# Fitting a minibinder to signal peptidase I

This site on signal peptidase I poses a mixed chemical problem. Its strands and loops present oily side chains among numerous arginines, and a binder must cover the former without stranding the charges of the latter. Which binder positions should be hydrophobic, and which polar?

Target sequence: MLPFGRFRVADGSMEPTLRAGDHVLVYRWAYRRTRPRSGDVVVLRDPEDADRYLVKRVAETKPPDRVVVLGDNRAASRDSRHFGLVGVGSIVGKVVVRARG

Starting design, a 91-residue minibinder: DDVEEFEDKDRDFSVVEWNVDDDDFDEDEVGELVFNLGDDDFIVIAFRVLKNGDAFLRIRLRNGDITEVPISKEDRREFIRELRRLARRRR

Folding the sequences together gives this model.
């Protein structure tokens, strides 16, 4: 299977970068051999419900394998301000393309 | 959910075999993927391997926007295997 996933943006937590209806292409192998960097936009499993997916920006990295993630739309985002550090293992991959829906 | 995953992506790809020239060329396109991301948008994912062995994806939307994603040398072999597997299937 190719290392890509396609997701549809469902809410406004990443506005203005991503809007509801946008499609994103996620590269699943982005972090197999390298660590996330500040500024990366990632899809991750919700730390509070693993059946759900979130999309956030990496704001800060905490060695060896933790990150702080924040939505670009701070007022409309549930993120590390609410659930704390996220393990890199919960990151599905890096958003590499955004298409307006 | 902030995002919702689409179903099986293998059916959304088509793969074009590349022509590799071992002569003086510095780079070659190894294969192309066409993937529908939205109503009117397509992406072309060109997997390229340079003569020095560096590999990357060049992703182009229909509107001309381009993004490049490096692929580690370790992941290159696995990526080529998956491209070849997909190319054997009809799309």
């Amino acid at each position: 299977m190719l290392p890509f996933g396609r997701f549809r943006v469902a809410d406004g937590s990443m506005e203005p970068t991503l809007r509801a209806g946008d499609h994103v292409l996620v590269y699943r192998w982005a972090y197999r051999r390298t660590r996330p960097r500040s500024g990366d936009v990632v899809v991750l499993r919700d730390p509070e419900d693993a059946d759900r997916y979130l999309v956030k920006r990496v704001a800060e990295t905490k060695p060896p394998d933790r990150v702080v993630v924040l939505g670009d739309n701070r007022a409309a985002s549930r993120d590390s301000r609410h659930f704390g550090l996220v393990g890199v293992g919960s990151i599905v991959g890096k958003v590499v393309v955004r298409a307006r829906g | 959910d902030d995002v919702e995953e689409f179903e099986d992506k293998d059916r959304d790809f088509s793969v074009v075999e590349w022509n590799v020239d071992d002569d003086d060329f510095d780079e070659d396109e190894v294969g192309e993927l066409v993937f529908n991301l939205g109503d009117d948008d397509f992406i072309v994912i060109a997997f390229r391997v340079l003569k020095n062995g560096d590999a990357f994806l060049r992703i182009r939307l229909r509107n001309g926007d381009i993004t490049e994603v490096p692929i580690s040398k370790e992941d290159r072999r696995e990526f080529i295997r998956e491209l070849r597997r997909l190319a054997r299937r009809r799309r």

All structures and binding changes here are computational predictions, not experimental observations. Each round makes two changes to the binder and compares the result with the working design, the best so far.

## 1. E5F and D75N

What happens when two acids go, through E5F in the first strand and D75N in the helix?

Prediction: The variant scores below the working design, and its pose is too uncertain to interpret. In the starting design, E5 pairs with target R28 and hydrogen-bonds to Y53, while D75 pairs with target R32 and R33. Neither replacement can form a salt bridge, which may explain the drop.

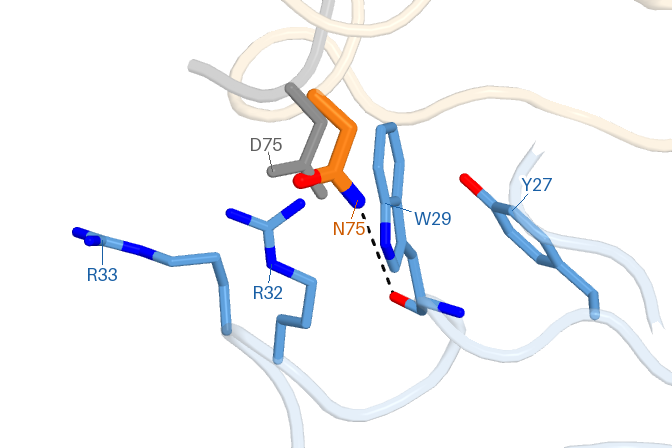
D75N near target Y27, W29, R32 and R33, with the old side chain gray, the new one orange and target residues blue. These views use one predicted model apiece and draw its polar contacts as dashes; the text counts only contacts that most of the models share.

## 2. E5Q and F79V

How does the binder take E5Q, an acid turned amide, with F79V in the helix?

Prediction: Predicted affinity is lower, again without a reliable pose. Glutamine lacks the charge that pairs with target R28. Valine is much smaller than F79, which lies against target L2, P3, F4 and W29. Either loss could be responsible.

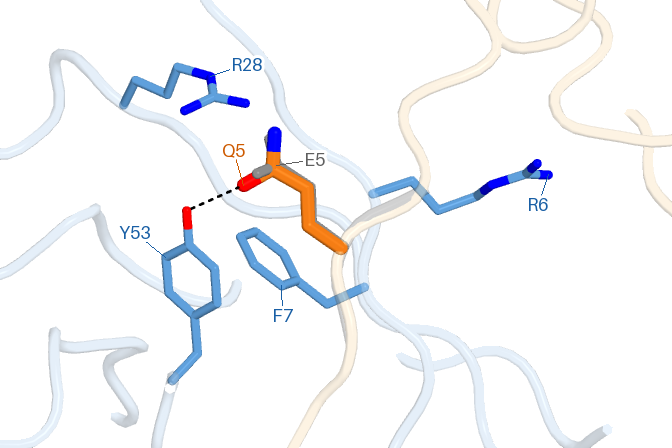
E5Q with target R6, F7, R28 and Y53.

## 3. T67I and F79Y

What follows from T67I in the sixth strand and the added hydroxyl of F79Y?

Prediction: The score is about level, so the starting design stays. Y79 keeps the same hydrophobic partners, suggesting that either ring fits. I67 only grazes target V96 and V97, adding little buried surface.

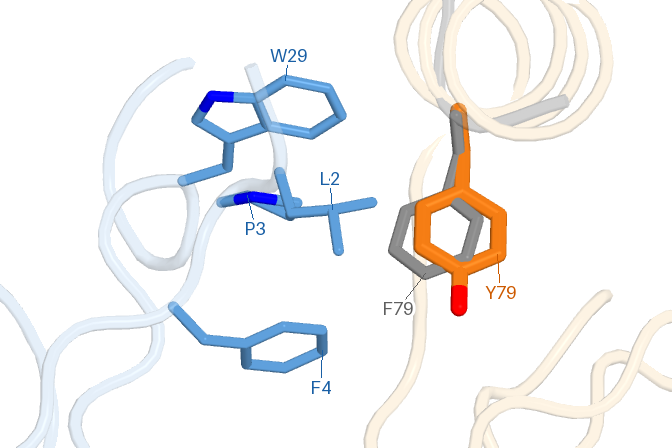
F79Y with target L2, P3, F4 and W29.

## 4. D2G and R85K

What is the effect of D2G in the opening loop and R85K in the helix?

Prediction: Predicted affinity hardly moves, and neither change is kept. Glycine gives up a salt bridge to target K56 and hydrogen bonds to S13, Y53 and V55, while retaining a backbone bond to A10. Removing an acid from beside target D11 may offset those losses. Position 85 makes little contact either way.

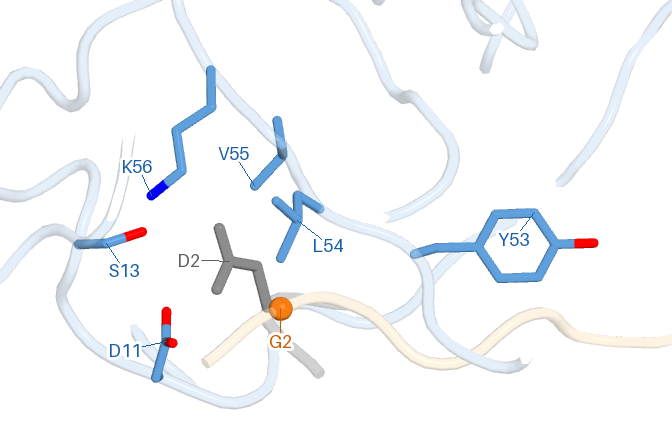
D2G with target D11, S13, Y53, V55 and K56.

## 5. D10Y and D75M

How do larger, uncharged residues fare, with D10Y in a loop and D75M in the helix?

Prediction: This pair scores below the working design and yields no trustworthy pose. D10 only brushes target M1 and L2, so the likelier cause is losing the salt bridges from D75 to target R32 and R33. A poor fit of the tyrosine remains possible.

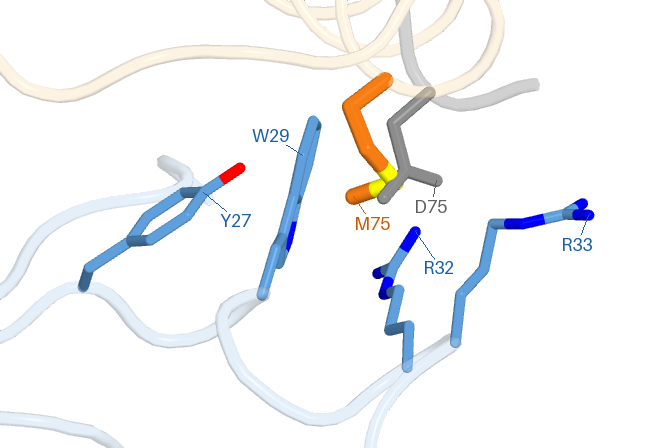
D75M with target Y27, W29, R32 and R33.

## 6. D1Q and A46E

What if D1Q removes a terminal charge while A46E adds one to the fourth strand?

Prediction: The designs score about the same, and the working design stands. Q1 still rests against target R52 without the salt bridge, so that pairing seems dispensable. Position 46 has no lasting target contact before or after.

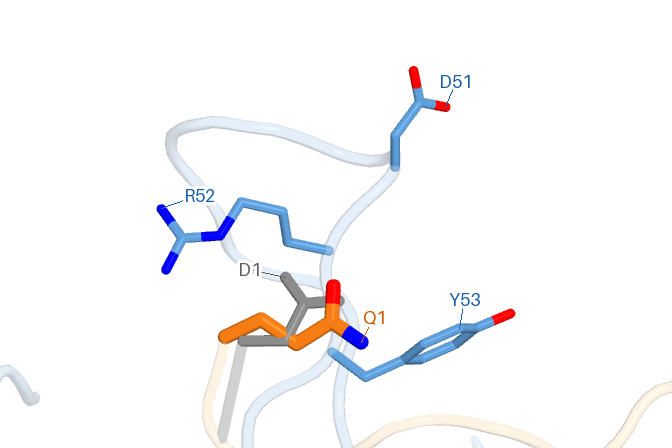
D1Q with target D51, R52 and Y53.

## 7. D41V and E82F

What comes of making two acids hydrophobic, with D41V in the fourth strand and E82F in the helix?

Prediction: The variant scores above the starting design and becomes the working design. E82 touched target M1 and hydrogen-bonded to its backbone; F82 instead covers target L2 and P3, a nonpolar surface suited to a ring. V41 makes no stable contact, so F82 is the more plausible contributor, though it is not tested alone. Binder D8 also gains contacts with target R6.

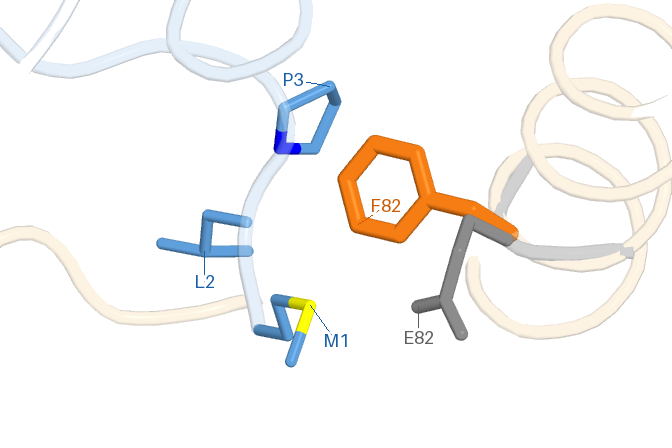
E82F with target M1, L2 and P3.

## 8. D1Q and D8L

How does D1Q behave alongside the loop change D8L?

Prediction: Predicted affinity is essentially unchanged, and the pair is set aside. L8 trades a salt bridge and a hydrogen bond with target R6 for packing against F4, G5 and R6, perhaps an even exchange here. Position 1 only skims the target in both models.

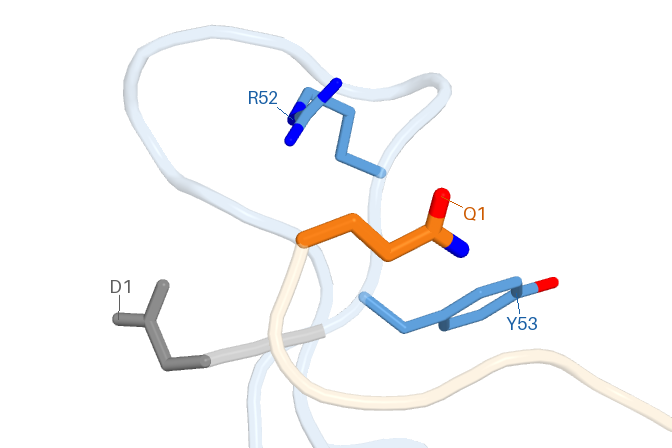
D1Q with target R52 and Y53, the old binder laid onto the new pose.

## 9. D75E and E78S

What happens in the helix when D75E lengthens one acid and E78S removes another?

Prediction: Predicted affinity is lower, so both are dropped. E75 contacts target Y27 and no longer pairs with R32 or R33. S78 still touches target W29 but also loses its bridge to R32. Charge alone seems insufficient at position 75: the acid's reach probably matters too.

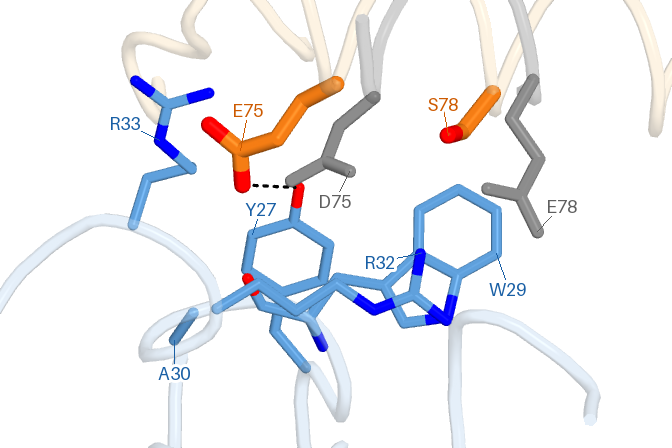
D75E and E78S with target Y27, W29, R32 and R33.

## 10. I43W and F79Y

What does I43W in the fourth strand do together with F79Y?

Prediction: The result scores below the working design. Y79 preserves the packing against target P3, F4 and W29 and was tolerated in round 3, so suspicion falls on the tryptophan. W43 finds no steady partner, and nearby binder L37 loses target V24 and V97. The bulk may disturb the sheet's fit.

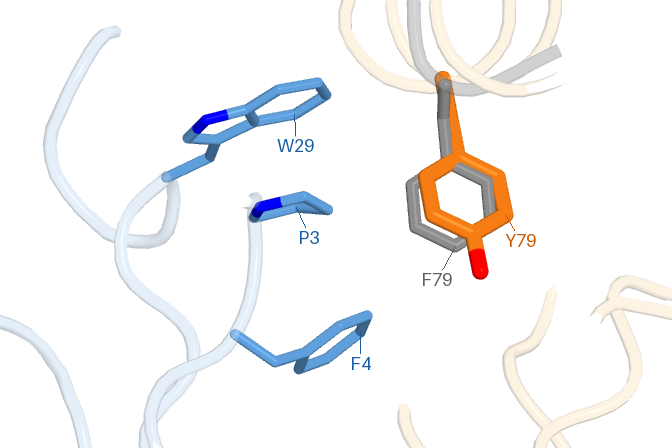
F79Y with target P3, F4 and W29.

## 11. F6Y and E78Q

What is the outcome of F6Y, just after the first strand, with E78Q in the helix?

Prediction: The score holds roughly steady, and the working design stays. Y6 keeps its packing and adds a hydrogen bond to target H23. Q78 replaces the salt bridge to target R32 with a hydrogen bond, suggesting that a long polar residue can serve while D75 remains.

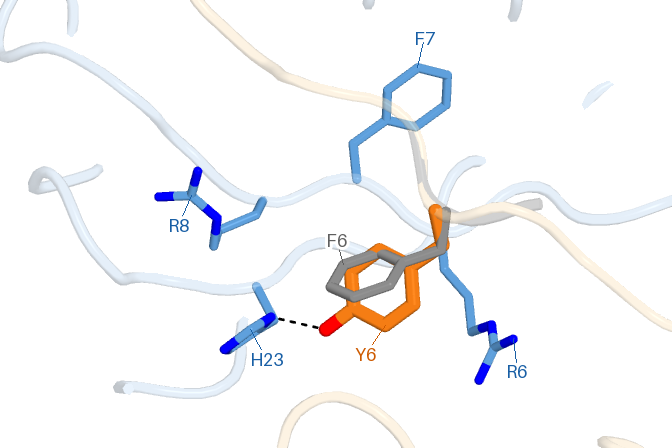
F6Y with target R6, F7, R8 and H23.

## 12. I59T and I71F

How does the binder respond to I59T in the fifth strand and I71F in a loop?

Prediction: Predicted affinity is far lower. I59 packs against target F4 and V96, whereas the smaller, polar T59 reaches only V97. F71 presses on target Y27, which isoleucine only grazed. A hydroxyl in an oily patch and a crowding ring could both hurt, but the contacts do not fully explain so large a fall.

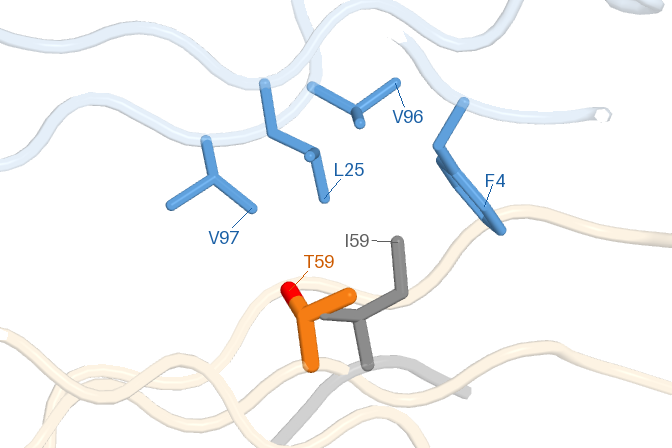
I59T with target F4, L25, V96 and V97.

## 13. D8L and L61Q

What happens when D8L is paired with L61Q in the fifth strand?

Prediction: This combination scores above the working design and replaces it. L8 again exchanges its polar bonds to target R6 for packing on F4, G5 and R6. Q61 retains contact with target V97, which binder I43 now also meets. Since D8L brought no gain in round 8, the benefit may come from Q61 or from the combination.

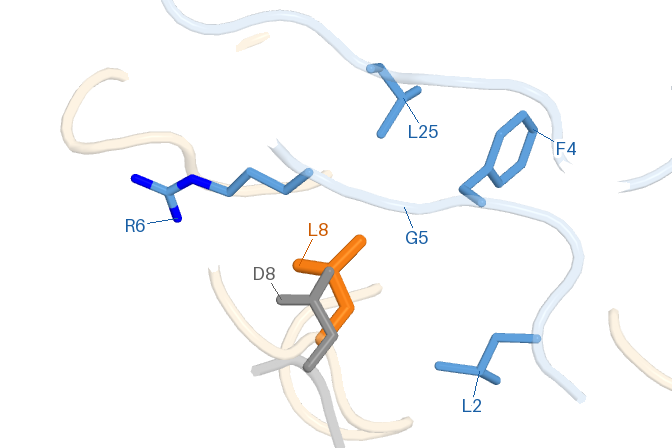
D8L with target L2, F4, G5, R6 and L25.

## 14. L33V and I43V

What is the effect of trimming the third and fourth strands with L33V and I43V?

Prediction: Predicted affinity stays about the same, and neither is adopted. V33 loses touch with target F4, while V43 still reaches V97. Binder L8 and F79 also cover target F4, which may make the longer side chain at 33 unnecessary.

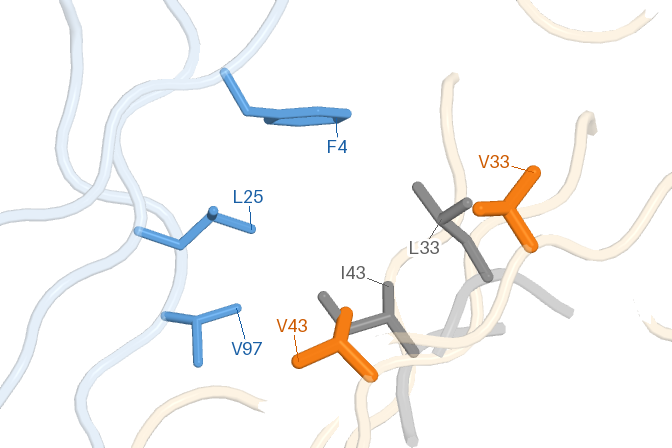
I43V and L33V with target F4, L25 and V97.

## 15. L8D and A55V

What follows when L8D restores the loop's acid and A55V enlarges a fifth-strand residue?

Prediction: The variant scores below the working design. D8 regains its salt bridge to target R6 but gives up packing on F4 and G5. This supports leucine in this background, although V55, with no steady target contact, could be straining the binder's own fold.

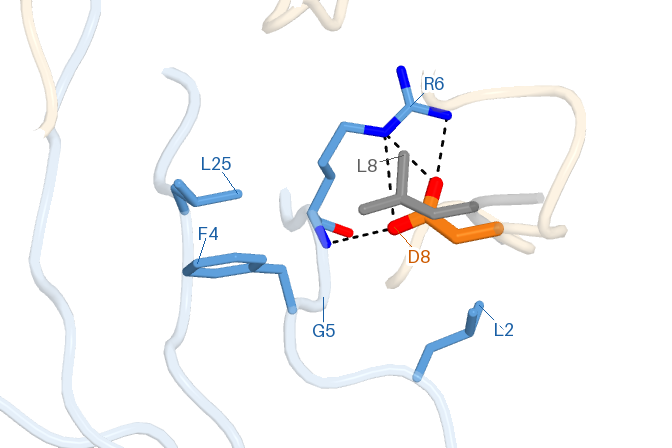
L8D with target L2, F4, G5, R6 and L25.

## 16. D1Q and E7P

How does D1Q fare with E7P in the loop after the first strand?

Prediction: Predicted affinity is higher, and both changes enter the working design. E7 had no lasting contact; now the backbones of P7 and binder F6 form new hydrogen bonds to target R6, and binder D12 pairs with it. Proline may hold the loop in a suitable shape. Q1 loses the bridge to target R52 and accompanied no gain earlier, making proline the likelier source.

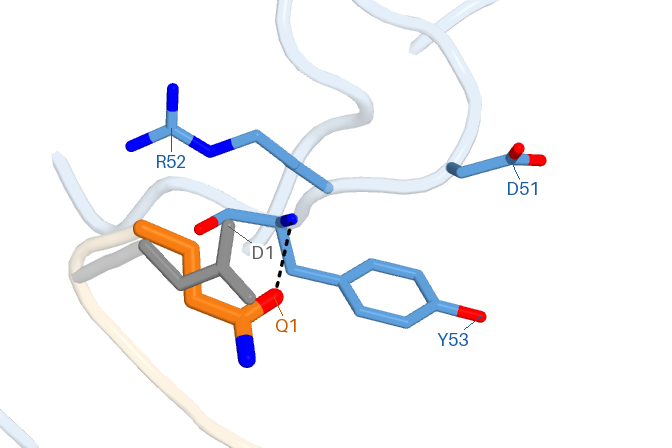
D1Q with target D51, R52 and Y53.

## 17. V3A and L37E

What comes of V3A in the first strand and L37E in the third?

Prediction: The pair scores below the working design and is discarded. V3 nestles among target F7, R8, V9, V43, Y53 and V55; alanine packs only against F7. E37 gains a salt bridge to target R6 but abandons H23, V24, L25, V97 and A99. The binder's loop also loses bonds to that arginine. One new ion pair apparently cannot repay these losses.

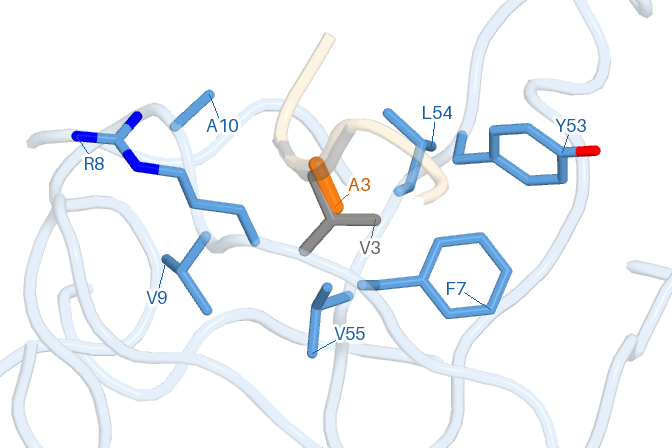
V3A with target F7, R8, V9, Y53 and V55.

## 18. F6E and S72A

What is the result of two loop changes, F6E and S72A?

Prediction: The variant scores above the working design, and both are kept. E6 preserves the backbone bonds to target R6 and replaces ring packing with a salt bridge to R8 and a hydrogen bond to H23. Y6 also bonded to that histidine without an overall gain, so the charge may be what helps. A72 touches target R33 as serine did, and its share is unresolved.

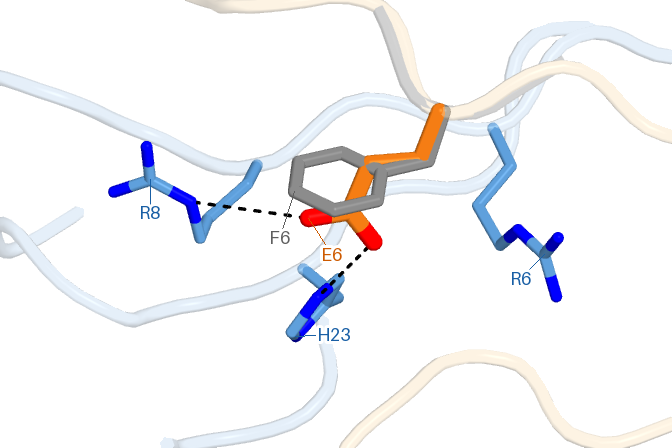
F6E with target R6, R8 and H23.

## What this target wants

The best design comes from round 18 and carries D1Q, F6E, E7P, D8L, D41V, L61Q, S72A and E82F. It scores far above the start, with a confidently modelled interface.

Final sequence: QDVEEEPLKDRDFSVVEWNVDDDDFDEDEVGELVFNLGDDVFIVIAFRVLKNGDAFLRIRQRNGDITEVPIAKEDRREFIRFLRRLARRRR

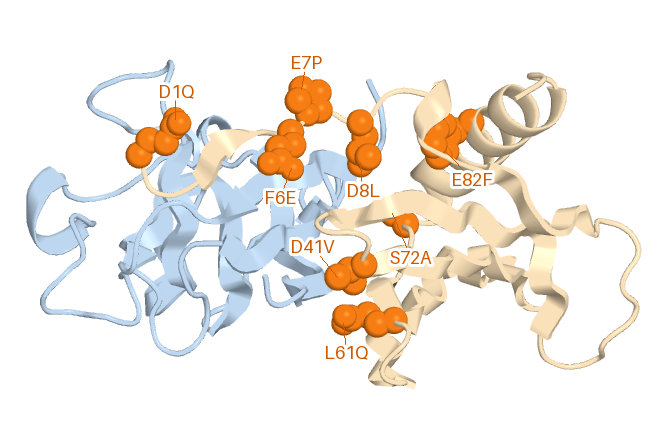
The final complex, with the target pale blue, the binder pale orange and side chains that differ from the start as orange spheres.

Because changes come in pairs, individual preferences are inferences. The predictions favor a first binder strand that pairs with the target's backbone, with V3 filling a hydrophobic pocket. Acids at binder positions 5 and 6 meet target R28 and R8, and proline at 7 appears to shape the loop around target R6.

They also favor hydrophobic cover: binder L8 on target F4, L37 and I59 on the surface around target L25, V96 and V97, and aromatic rings at 79 and 82 over target L2, P3, F4 and W29. On the helix, aspartate at 75 suits target R32 and R33, supported by a long polar residue at 78. Binder positions 1, 2 and 33 look more forgiving.

The predictions argue against removing the acid at 5, replacing D75 even with glutamate, shrinking V3 or F79, making 37 or 59 polar, and adding bulky rings at 43 or 71. They favor charge where it meets an arginine without sacrificing hydrophobic cover.